# Fitting a nanobody to a NIPSNAP family protein

How does a binder grip a surface where greasy and charged side chains lie close together? This NIPSNAP family protein from Micrococcales presents both, along with helices and strands whose backbones can form hydrogen bonds. A nanobody must cover the nonpolar patches without stranding a polar group away from both water and a partner.

Target sequence: MTFELRTYRSTPGRIDSLLARFRDHTDAIFATHGMVSLGYWVSDSDADTLIYVLRHDGDPALNWAAFQADPAWQAAKATSIEGGEIVADIQSIMMSPTDFSRAM

Starting nanobody: QVQLVESGGGLVQAGGSLRLSCAASERTGLIDFMGWFRQAPGKEREFVAAIRWFSGRTDYADSVKGRFTISRDNNKNTISLQMNSLKPEDTAVYYCAAADGYSTLSNPAYYVHWGQGTQVTVSS

The predicted pose of the binder on its target:
């Protein structure tokens, strides 16, 4: 079981559009590909930064490949960027749990 | 469906330069990342360089830093790899690759679209 920390910077002024894509589409599509979100946060110091953690059931590379190929995701992404790109940057860190983590 | 077509490979003397190009067929904005990988005979495919399509942020393998430069042309859906100070160990088939929705640029398993490759041969 592998964990992934995801940091998205929205394009300026587009954080609400990014959040809406996750709320309305992305989170549910993740779940169909063995990618379970553990939480979504917006940074208090940078309102254009969305941070979330995924748990991967299975191989993360295979999960991401299947997610990217999913027509539901492709349609949701295409719709979300009709008024221009909403994501300026994405960073990812793969993580292993420690034995002292608390439930969130 | 995204198709990637590489060009610009060839034979060059050590110390020389080549510029590779890769054109993407898809114009919908579904590609977030494009990059270059290479594979020498008998070796595994290795990361060379990548660029985030929108932001222009780049990443390079340590073995090519300072010698290679990846760039993009947003209007033509094209990336290029300028390869300077070439060495015989740069000899490989160079592959263009693309993906969306993730940020681990150096791992080839995250790329879902691949070109057919272009041969680069560096003679001593």
């Amino acid at each position: 079981m592998t964990f992934e920390l995801r940091t998205y910077r929205s394009t300026p002024g587009r954080i609400d559009s990014l959040l809406a894509r996750f709320r309305d589409h992305t989170d549910a599509i993740f779940a169909t590909h063995g990618m379970v979100s553990l939480g979504y946060w917006v940074s208090d110091s940078d309102a254009d930064t969305l941070i979330y953690v995924l748990r991967h059931d299975g191989d993360p590379a295979l999960n991401w490949a299947a997610f990217q190929a999913d027509p539901a995701w492709q349609a949701a992404k295409a719709t979300s960027i009709e008024g221009g790109e909403i994501v300026a940057d994405i960073q990812s860190i793969m993580m292993s749990p420690t034995d002292f983590s608390r439930a969130m | 469906q995204v198709q990637l077509v590489e060009s610009g490979g060839g034979l060059v003397q050590a110390g020389g330069s080549l510029r590779l190009s890769c054109a993407a067929s898809e114009r919908t904005g579904l590609i977030d990342f494009m990059g270059w990988f290479r594979q020498a005979p008998g070796k595994e495919r290795e990361f060379v360089a990548a660029i985030r399509w929108f932001s222009g942020r780049t990443d390079y393998a340590d073995s090519v830093k300072g010698r290679f430069t990846i760039s993009r042309d947003n209007n033509k859906n094209t990336i290029s790899l300028q390869m300077n100070s070439l060495k015989p160990e740069d000899t490989a088939v160079y592959y263009c690759a693309a993906a969306d929705g993730y940020s681990t640029l150096s791992n080839p398993a995250y790329y879902v679209h691949w070109g057919q490759g272009t041969q680069v041969t560096v003679s001593s």

All structures and outcomes here are computed, with the effect of each change inferred from a predicted interface and never measured. Each trial makes its swaps in the incumbent, the best design so far, and is compared with it. Numbering runs sequentially along each chain, without an antibody scheme. Residues are the nanobody's unless marked as the target's.

## Trial 1: D32W/F33I/Y102H

The starting design has no reliable placement on the target, so its contacts are unknown. What happens if CDR1 trades Asp32 for tryptophan and Phe33 for isoleucine, while Tyr102 in CDR3 becomes histidine?

Prediction: Binding is weaker. The variant's placement is also uncertain, so no contact explains the result.

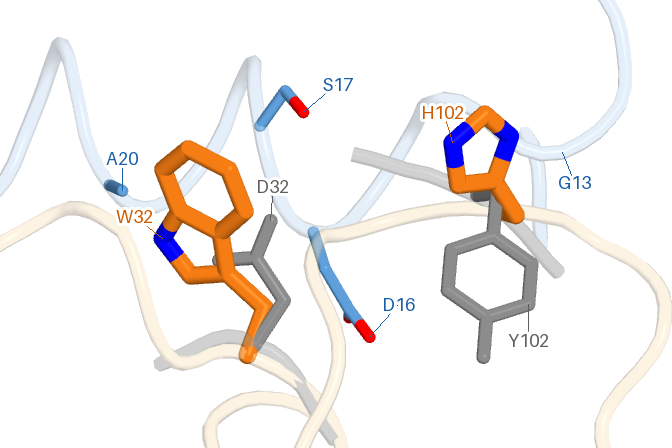
D32W and Y102H near target Gly13, Asp16, Ser17 and Ala20, with the old binder laid onto the new pose (old side chains gray, new ones orange, target residues blue). These views use one predicted model apiece and draw its polar contacts as dashes; the discussion ignores those that don't recur across predictions.

## Trial 2: L30N/G101R/A109V

Leu30 in CDR1 turns polar, while in CDR3 Gly101 gains a long cationic side chain and Ala109 a branched one. None has a known partner. What follows?

Prediction: These swaps are expected to weaken binding. The pose remains unresolved, and so does the cause.

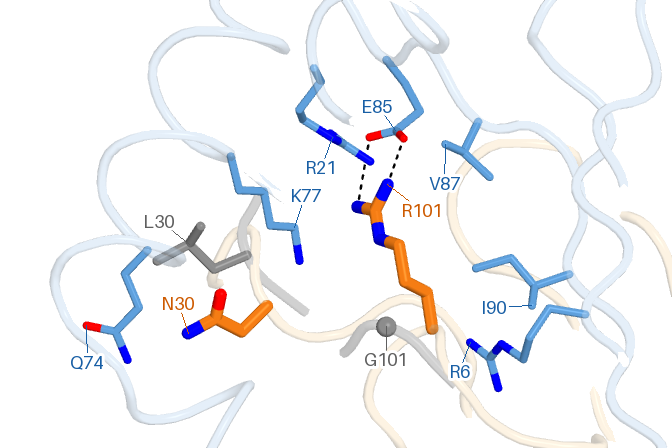
G101R and L30N with target Arg6, Arg21, Gln74, Lys77, Glu85, Val87 and Ile90.

## Trial 3: F54I/Y110N

What if two aromatic rings with no established contacts go, Phe54 in CDR2 and Tyr110 in CDR3?

Prediction: Predicted binding is weaker, again without a trustworthy pose. The starting design remains the incumbent.

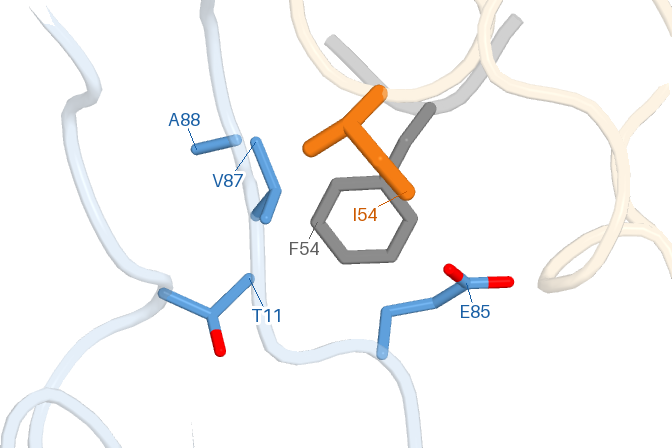
F54I with target Thr11, Glu85, Val87 and Ala88.

## Trial 4: R52M/F54V

Both swaps fall in CDR2, where no contacts can yet be assigned. What comes of removing Arg52's charge and shrinking Phe54?

Prediction: The pair is predicted to strengthen binding and is carried forward. A defined pose appears, with Met52 against target Asp89 and Val54 against target Glu85 and Ala88. Less bulk may let CDR2 approach this strand, though neither swap can be credited alone.

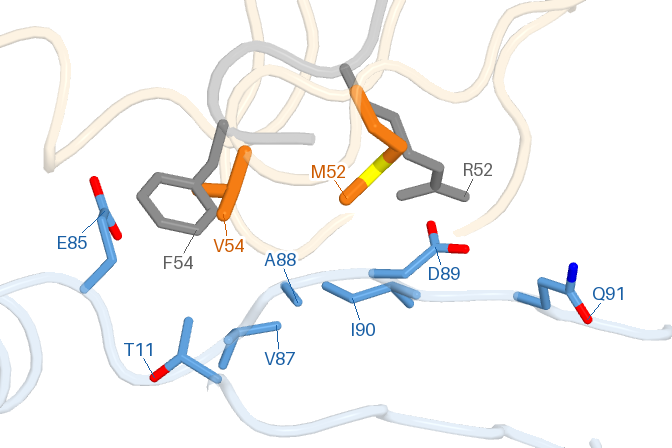
F54V and R52M with target Thr11, Glu85 and Val87 through Gln91.

## Trial 5: T28V/R57Y

Thr28 in CDR1 has no lasting partner. Arg57 in CDR2 lies against target Asp89, forms a salt bridge with it and hydrogen-bonds to the backbone of target Ile90. How do valine and tyrosine compare?

Prediction: The computed binding weakens, and the pose becomes uncertain. Arg57 is the likelier loss, since tyrosine cannot supply its positive charge.

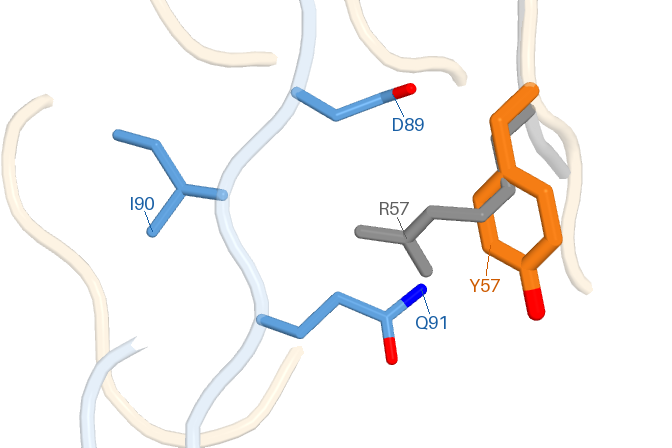
R57Y with target Asp89, Ile90 and Gln91.

## Trial 6: A99N/D100S

In CDR3, Ala99 grazes target Gln68. Asp100 rests against that glutamine, bonds to it through the backbone and forms a salt bridge with target Lys77. What do neutral polar replacements do?

Prediction: Predicted binding is essentially unchanged, and the incumbent stays. Both new residues still reach target Gln68, but the salt bridge goes, as do the backbone bonds from positions 100 and 110 to that glutamine. Leu30 gains a backbone bond to target Lys77, which may compensate.

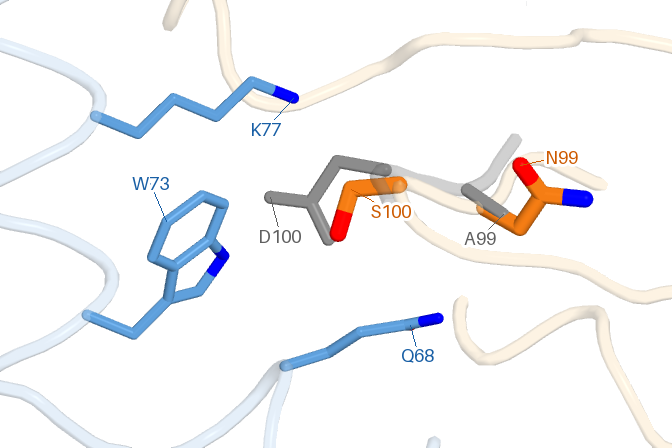
D100S and A99N with target Gln68, Trp73 and Lys77.

## Trial 7: D100E/S103D/Y110E

Asp100 engages target Gln68 and Lys77, while Ser103 skims target Glu4, Arg6, Trp64 and Ser92. Tyr110 covers target Pro60, Ala61 and Trp64 and makes a backbone bond to target Gln68. What if all three CDR3 positions are acidic?

Prediction: Binding comes out weaker. Glu100 keeps the salt bridge and bonds to target Trp73. Asp103 bonds to target Ser92 but sits near the like charge of target Glu4, and Glu110 loses hold of the target. Repulsion and lost aromatic packing probably outweigh the gains.

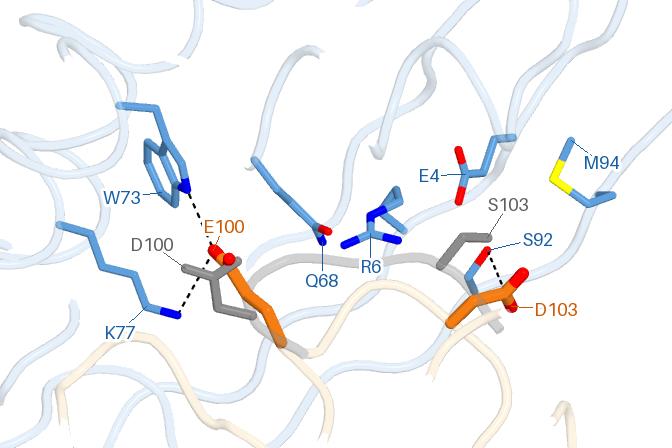
D100E and S103D with target Glu4, Arg6, Gln68, Trp73, Lys77, Ser92 and Met94.

## Trial 8: S55D/Y102R

Ser55 in CDR2 pairs backbone to backbone with target Ala88 and touches target Asp89. Tyr102 makes a backbone bond to target Arg6. What happens when both become charged?

Prediction: Predicted binding is far weaker, and the pose is no longer reliable. In the incumbent's arrangement, Asp55 would lie beside target Asp89 and Arg102 beside target Arg6. Either pairing of like charges could be responsible.

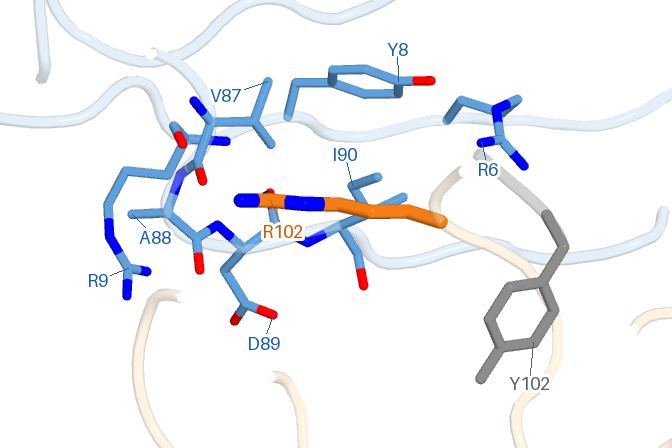
Y102R with target Arg6, Tyr8, Arg9 and Val87 through Ile90, the variant laid onto the earlier design's pose.

## Trial 9: G101V/Y102G

Gly101 only brushes target Arg6 and Trp64, and Tyr102 holds target Arg6 through its backbone. What if the side-chain bulk moves one position earlier in CDR3?

Prediction: This is predicted to strengthen binding greatly, giving a new incumbent. Val101 nestles among target Trp64, Phe67, Gln68 and Trp73, with a backbone bond to the glutamine. Gly102 keeps the bond to target Arg6, which needs no side chain. Leu30 and Asp100 gain backbone bonds to target Lys77, while Tyr110 leaves target Pro60. Valine plausibly fills an aromatic hollow as glycine lets the loop adjust, but their shares cannot be separated.

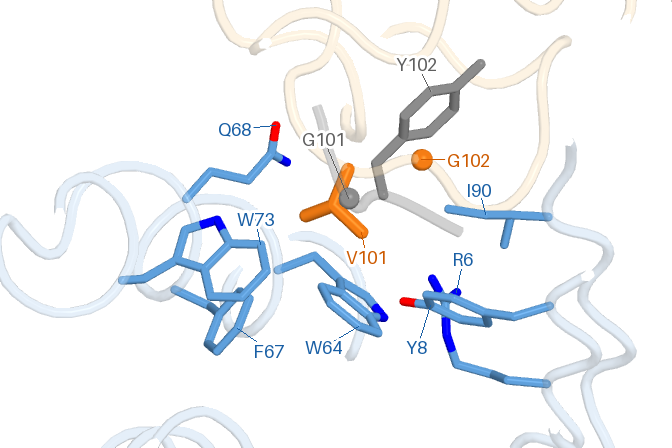
G101V and Y102G with target Arg6, Tyr8, Trp64, Phe67, Gln68, Trp73 and Ile90.

## Trial 10: W53R/S103L

Trp53 in CDR2 makes no consistent contact, while Ser103 now hydrogen-bonds to target Glu4 and Ser92. How do arginine and leucine fare?

Prediction: Modelled binding holds about level, and neither swap is kept. Arg53 forms a salt bridge with target Glu85. Leu103 gives up the serine's bonds and leans on target Trp64. Gains and losses may cancel.

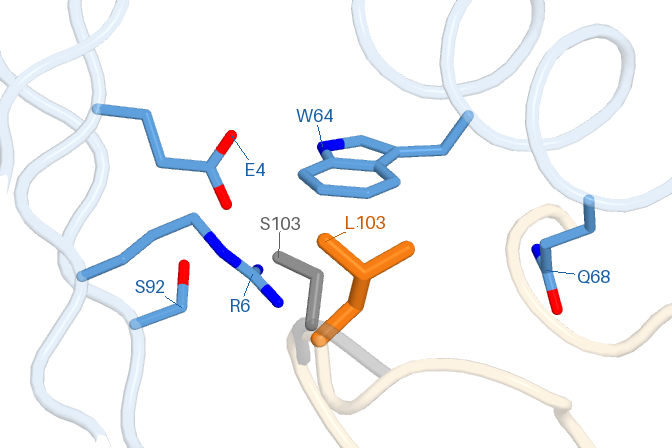
S103L with target Glu4, Arg6, Trp64, Gln68 and Ser92.

## Trial 11: D32L/A109G

Asp32 forms a salt bridge with target Lys77, and Ala109 lightly meets target Ala61. What if the acid turns greasy and the alanine loses its methyl group?

Prediction: The swaps are predicted to weaken binding. Leu32 reaches target Ile90, Gly109 skims target Ala61 and Ala65, and Ser55 bonds to target Asp89. However, the salt bridge goes and Leu30 slips off target Ala78. The lost charge pair may matter, as may glycine's extra flexibility.

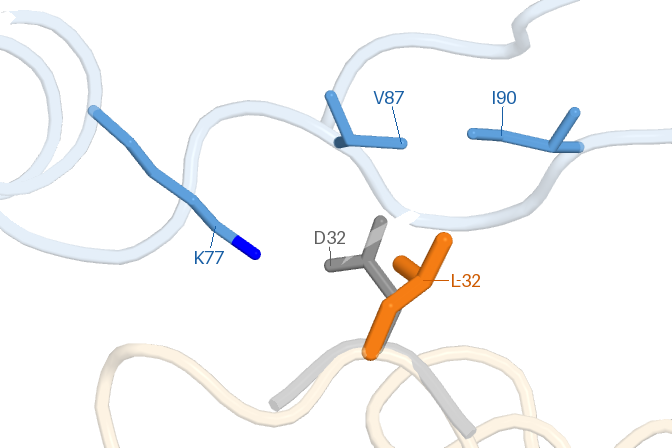
D32L with target Lys77, Val87 and Ile90.

## Trial 12: S103L/A109G

Ser103 bonds to target Glu4 and Ser92, and Ala109 just reaches target Ala61. What do these two swaps do together?

Prediction: Predicted binding is weaker. Leu103 again trades hydrogen bonds for contact with target Trp64, and Gly109 makes only glancing contacts. Comparison with trial 10 suggests that glycine carries a cost, that Arg53 was offsetting one from leucine, or both.

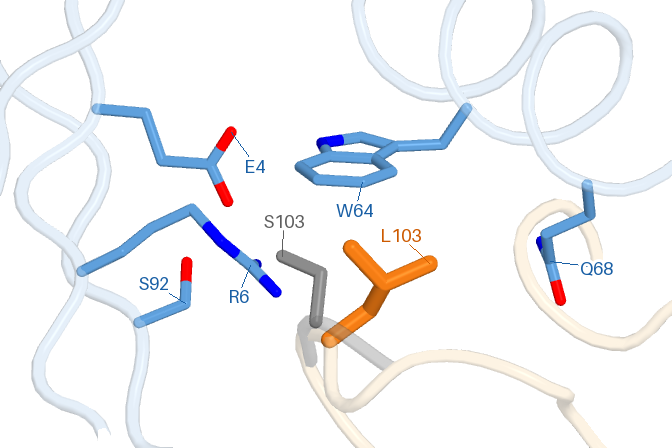
S103L with target Glu4, Arg6, Trp64, Gln68 and Ser92.

## Trial 13: T28R/Y110W

Thr28 grazes target Ile81. Tyr110 lies on target Ala61 and Trp64, with a backbone bond to target Gln68. What do larger side chains bring?

Prediction: Weaker binding is predicted. Arg28 finds no stable partner, and Trp110 reproduces the tyrosine's contacts. The added bulk gains nothing visible, but the contacts do not explain the decline.

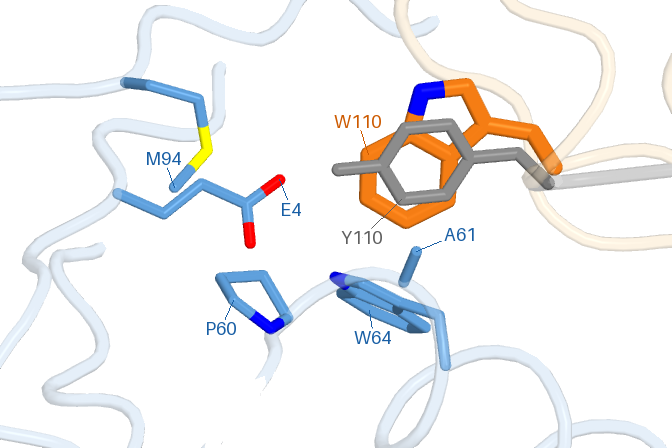
Y110W with target Glu4, Pro60, Ala61, Trp64 and Met94.

## Trial 14: G29F/S103L/A109G

Gly29 in CDR1 brushes target Lys77, Ile81 and Glu85. What if it gains a ring, alongside the swaps at Ser103, bonded to target Glu4 and Ser92, and Ala109, beside target Ala61?

Prediction: Computed binding falls below the incumbent's. Phe29 settles against target Ala78 and Ile81, while Leu103 and Gly109 behave as in trial 12. That pair is unfavorable without Phe29 too, so this result says little against the ring.

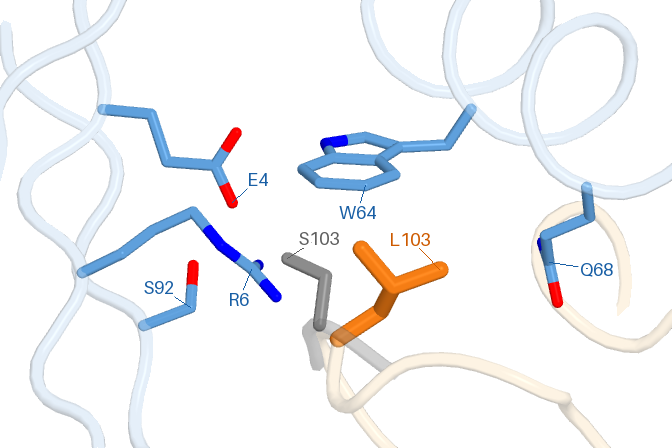
S103L with target Glu4, Arg6, Trp64, Gln68 and Ser92.

## Trial 15: G29F/W53R/N107D

Gly29 still only skims target Lys77, Ile81 and Glu85. Neither Trp53 nor Asn107 in CDR3 has a regular partner. How does the ring fare with two new charges?

Prediction: Predicted binding is much stronger, and all three swaps enter the incumbent. Phe29 covers target Ala78 and Ile81 and makes a backbone bond to target Lys77. Arg27 bonds to target Gln74, and Leu30 shifts its packing there from target Lys77 and Ala78. Tyr110 regains target Pro60, while Asp100 loses its backbone bond to target Lys77.

Arg53 and Asp107 make no lasting contact. The ring's fit against the helix is therefore the most visible explanation, though indirect help from either charge remains possible.

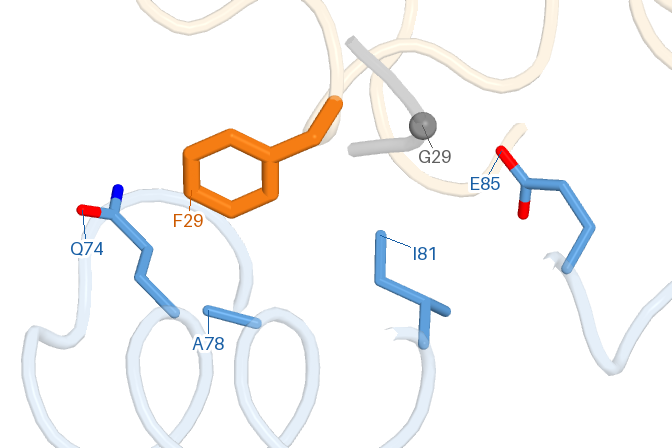
G29F with target Gln74, Ala78, Ile81 and Glu85.

## Trial 16: F33V/S55V/Y110W

Phe33 rests on target Ile90. Ser55 bonds to the backbone of target Ala88 through both its own backbone and its hydroxyl, and touches target Asp89. Tyr110 spans target Pro60, Ala61, Trp64 and Met94. What does reshaping all three do?

Prediction: It is expected to weaken binding. Val33 falls short of the target, Val55 keeps the backbone pairing but lacks the hydroxyl, and Trp110 retains only target Pro60 and Trp64. Ser103 also loses its bonds, and Arg57 its packing against target Asp89. The cost is probably spread across several positions.

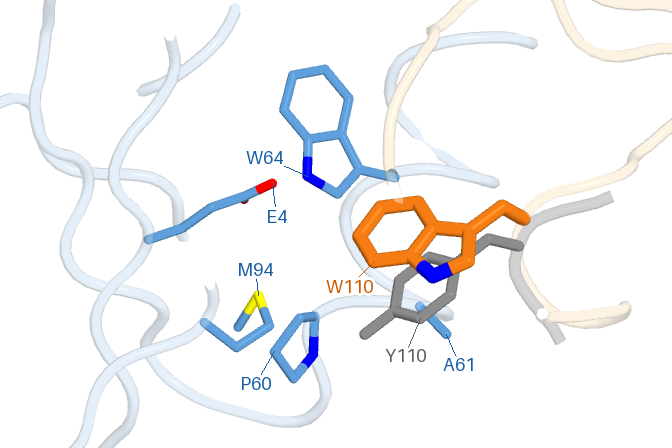
Y110W with target Glu4, Pro60, Ala61, Trp64 and Met94.

## Trial 17: S103L/A109G

Ser103 still bonds to target Glu4 and Ser92, and Ala109 still grazes target Ala61. How does this pair behave in the present incumbent?

Prediction: Modelled binding is weaker here too. Leu103 meets target Trp64 and Asp100 bonds to target Trp73, but Leu30 and Val101 lose their backbone bonds to target Lys77 and Gln68. Tyr110 leaves target Met94, and Asp32 nears the like charge of target Glu85. The disturbance seems to spread beyond the swapped positions.

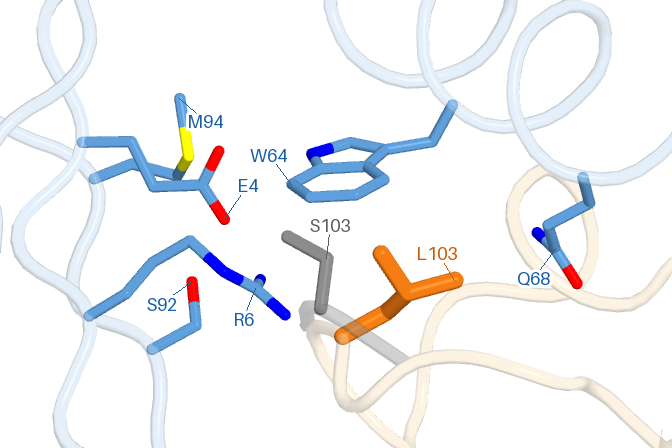
S103L with target Glu4, Arg6, Trp64, Gln68, Ser92 and Met94.

## Trial 18: S103L/P108E

Pro108 in CDR3 has no persistent contact. What if it becomes glutamate while leucine replaces Ser103, the partner of target Glu4 and Ser92?

Prediction: These swaps are predicted to weaken binding. Leu103 only skims target Arg6 and Ser92, and Glu108 finds no partner. Phe29 reaches target Gln74 and Asp100 engages target Trp73 and Lys77, but Leu30, Val101 and Gly102 lose backbone bonds. Losing serine's hydroxyl or proline's rigidity may unseat the loop.

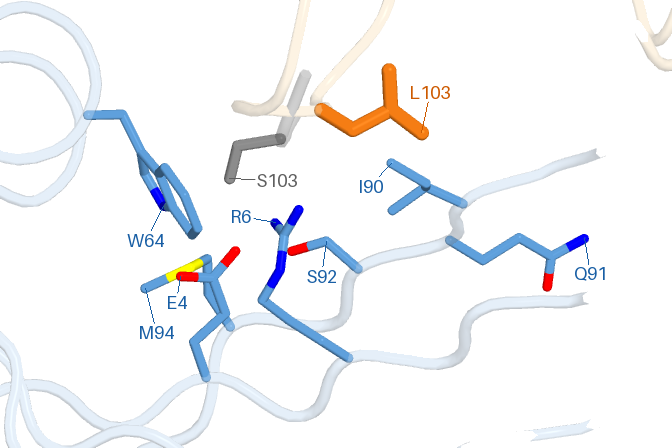
S103L with target Glu4, Arg6, Trp64, Ile90, Gln91, Ser92 and Met94.

## What does this target want from a binder?

The best design comes from trial 15 and carries G29F/R52M/W53R/F54V/G101V/Y102G/N107D. Its predicted binding is far stronger than the starting design's, and its interface is modelled with confidence.

Final nanobody: QVQLVESGGGLVQAGGSLRLSCAASERTFLIDFMGWFRQAPGKEREFVAAIMRVSGRTDYADSVKGRFTISRDNNKNTISLQMNSLKPEDTAVYYCAAADVGSTLSDPAYYVHWGQGTQVTVSS

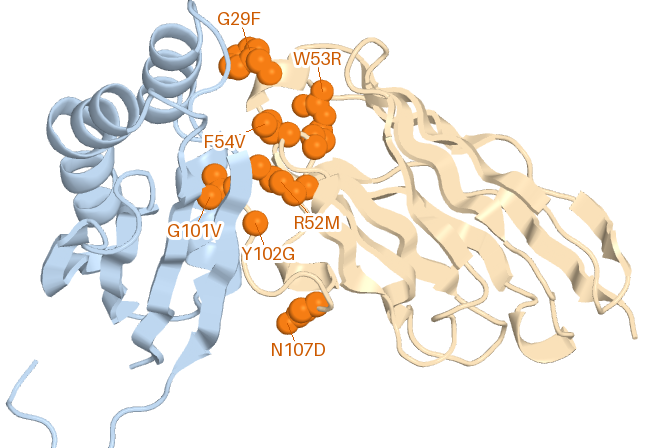
The whole final complex, with the target pale blue, the binder pale orange and side chains that differ from the start as orange spheres.

The predictions favor nonpolar side chains fitted to the target's helices: a compact Val101 among target Trp64, Phe67 and Trp73, a ring at 29 over target Ala78 and Ile81, and Tyr110 across target Pro60, Ala61, Trp64 and Met94. Along the strands, they favor Phe33 against target Ile90, the modest bulk of Met52 and Val54 near target Ala88, and Gly102 bonding through its backbone to target Arg6.

They also favor matched polar partners: Asp32 for target Lys77, Arg57 for target Asp89, Ser55 for the backbone of target Ala88, and Ser103 for target Glu4 and Ser92. Position 100 appears more tolerant.

The predictions discourage like charges beside target Glu4, Arg6 or Asp89, replacing Tyr110, and glycine at 109. Leucine at 103 never appears in an improved design. Since every trial combines swaps, these preferences are inferences about a modelled interface.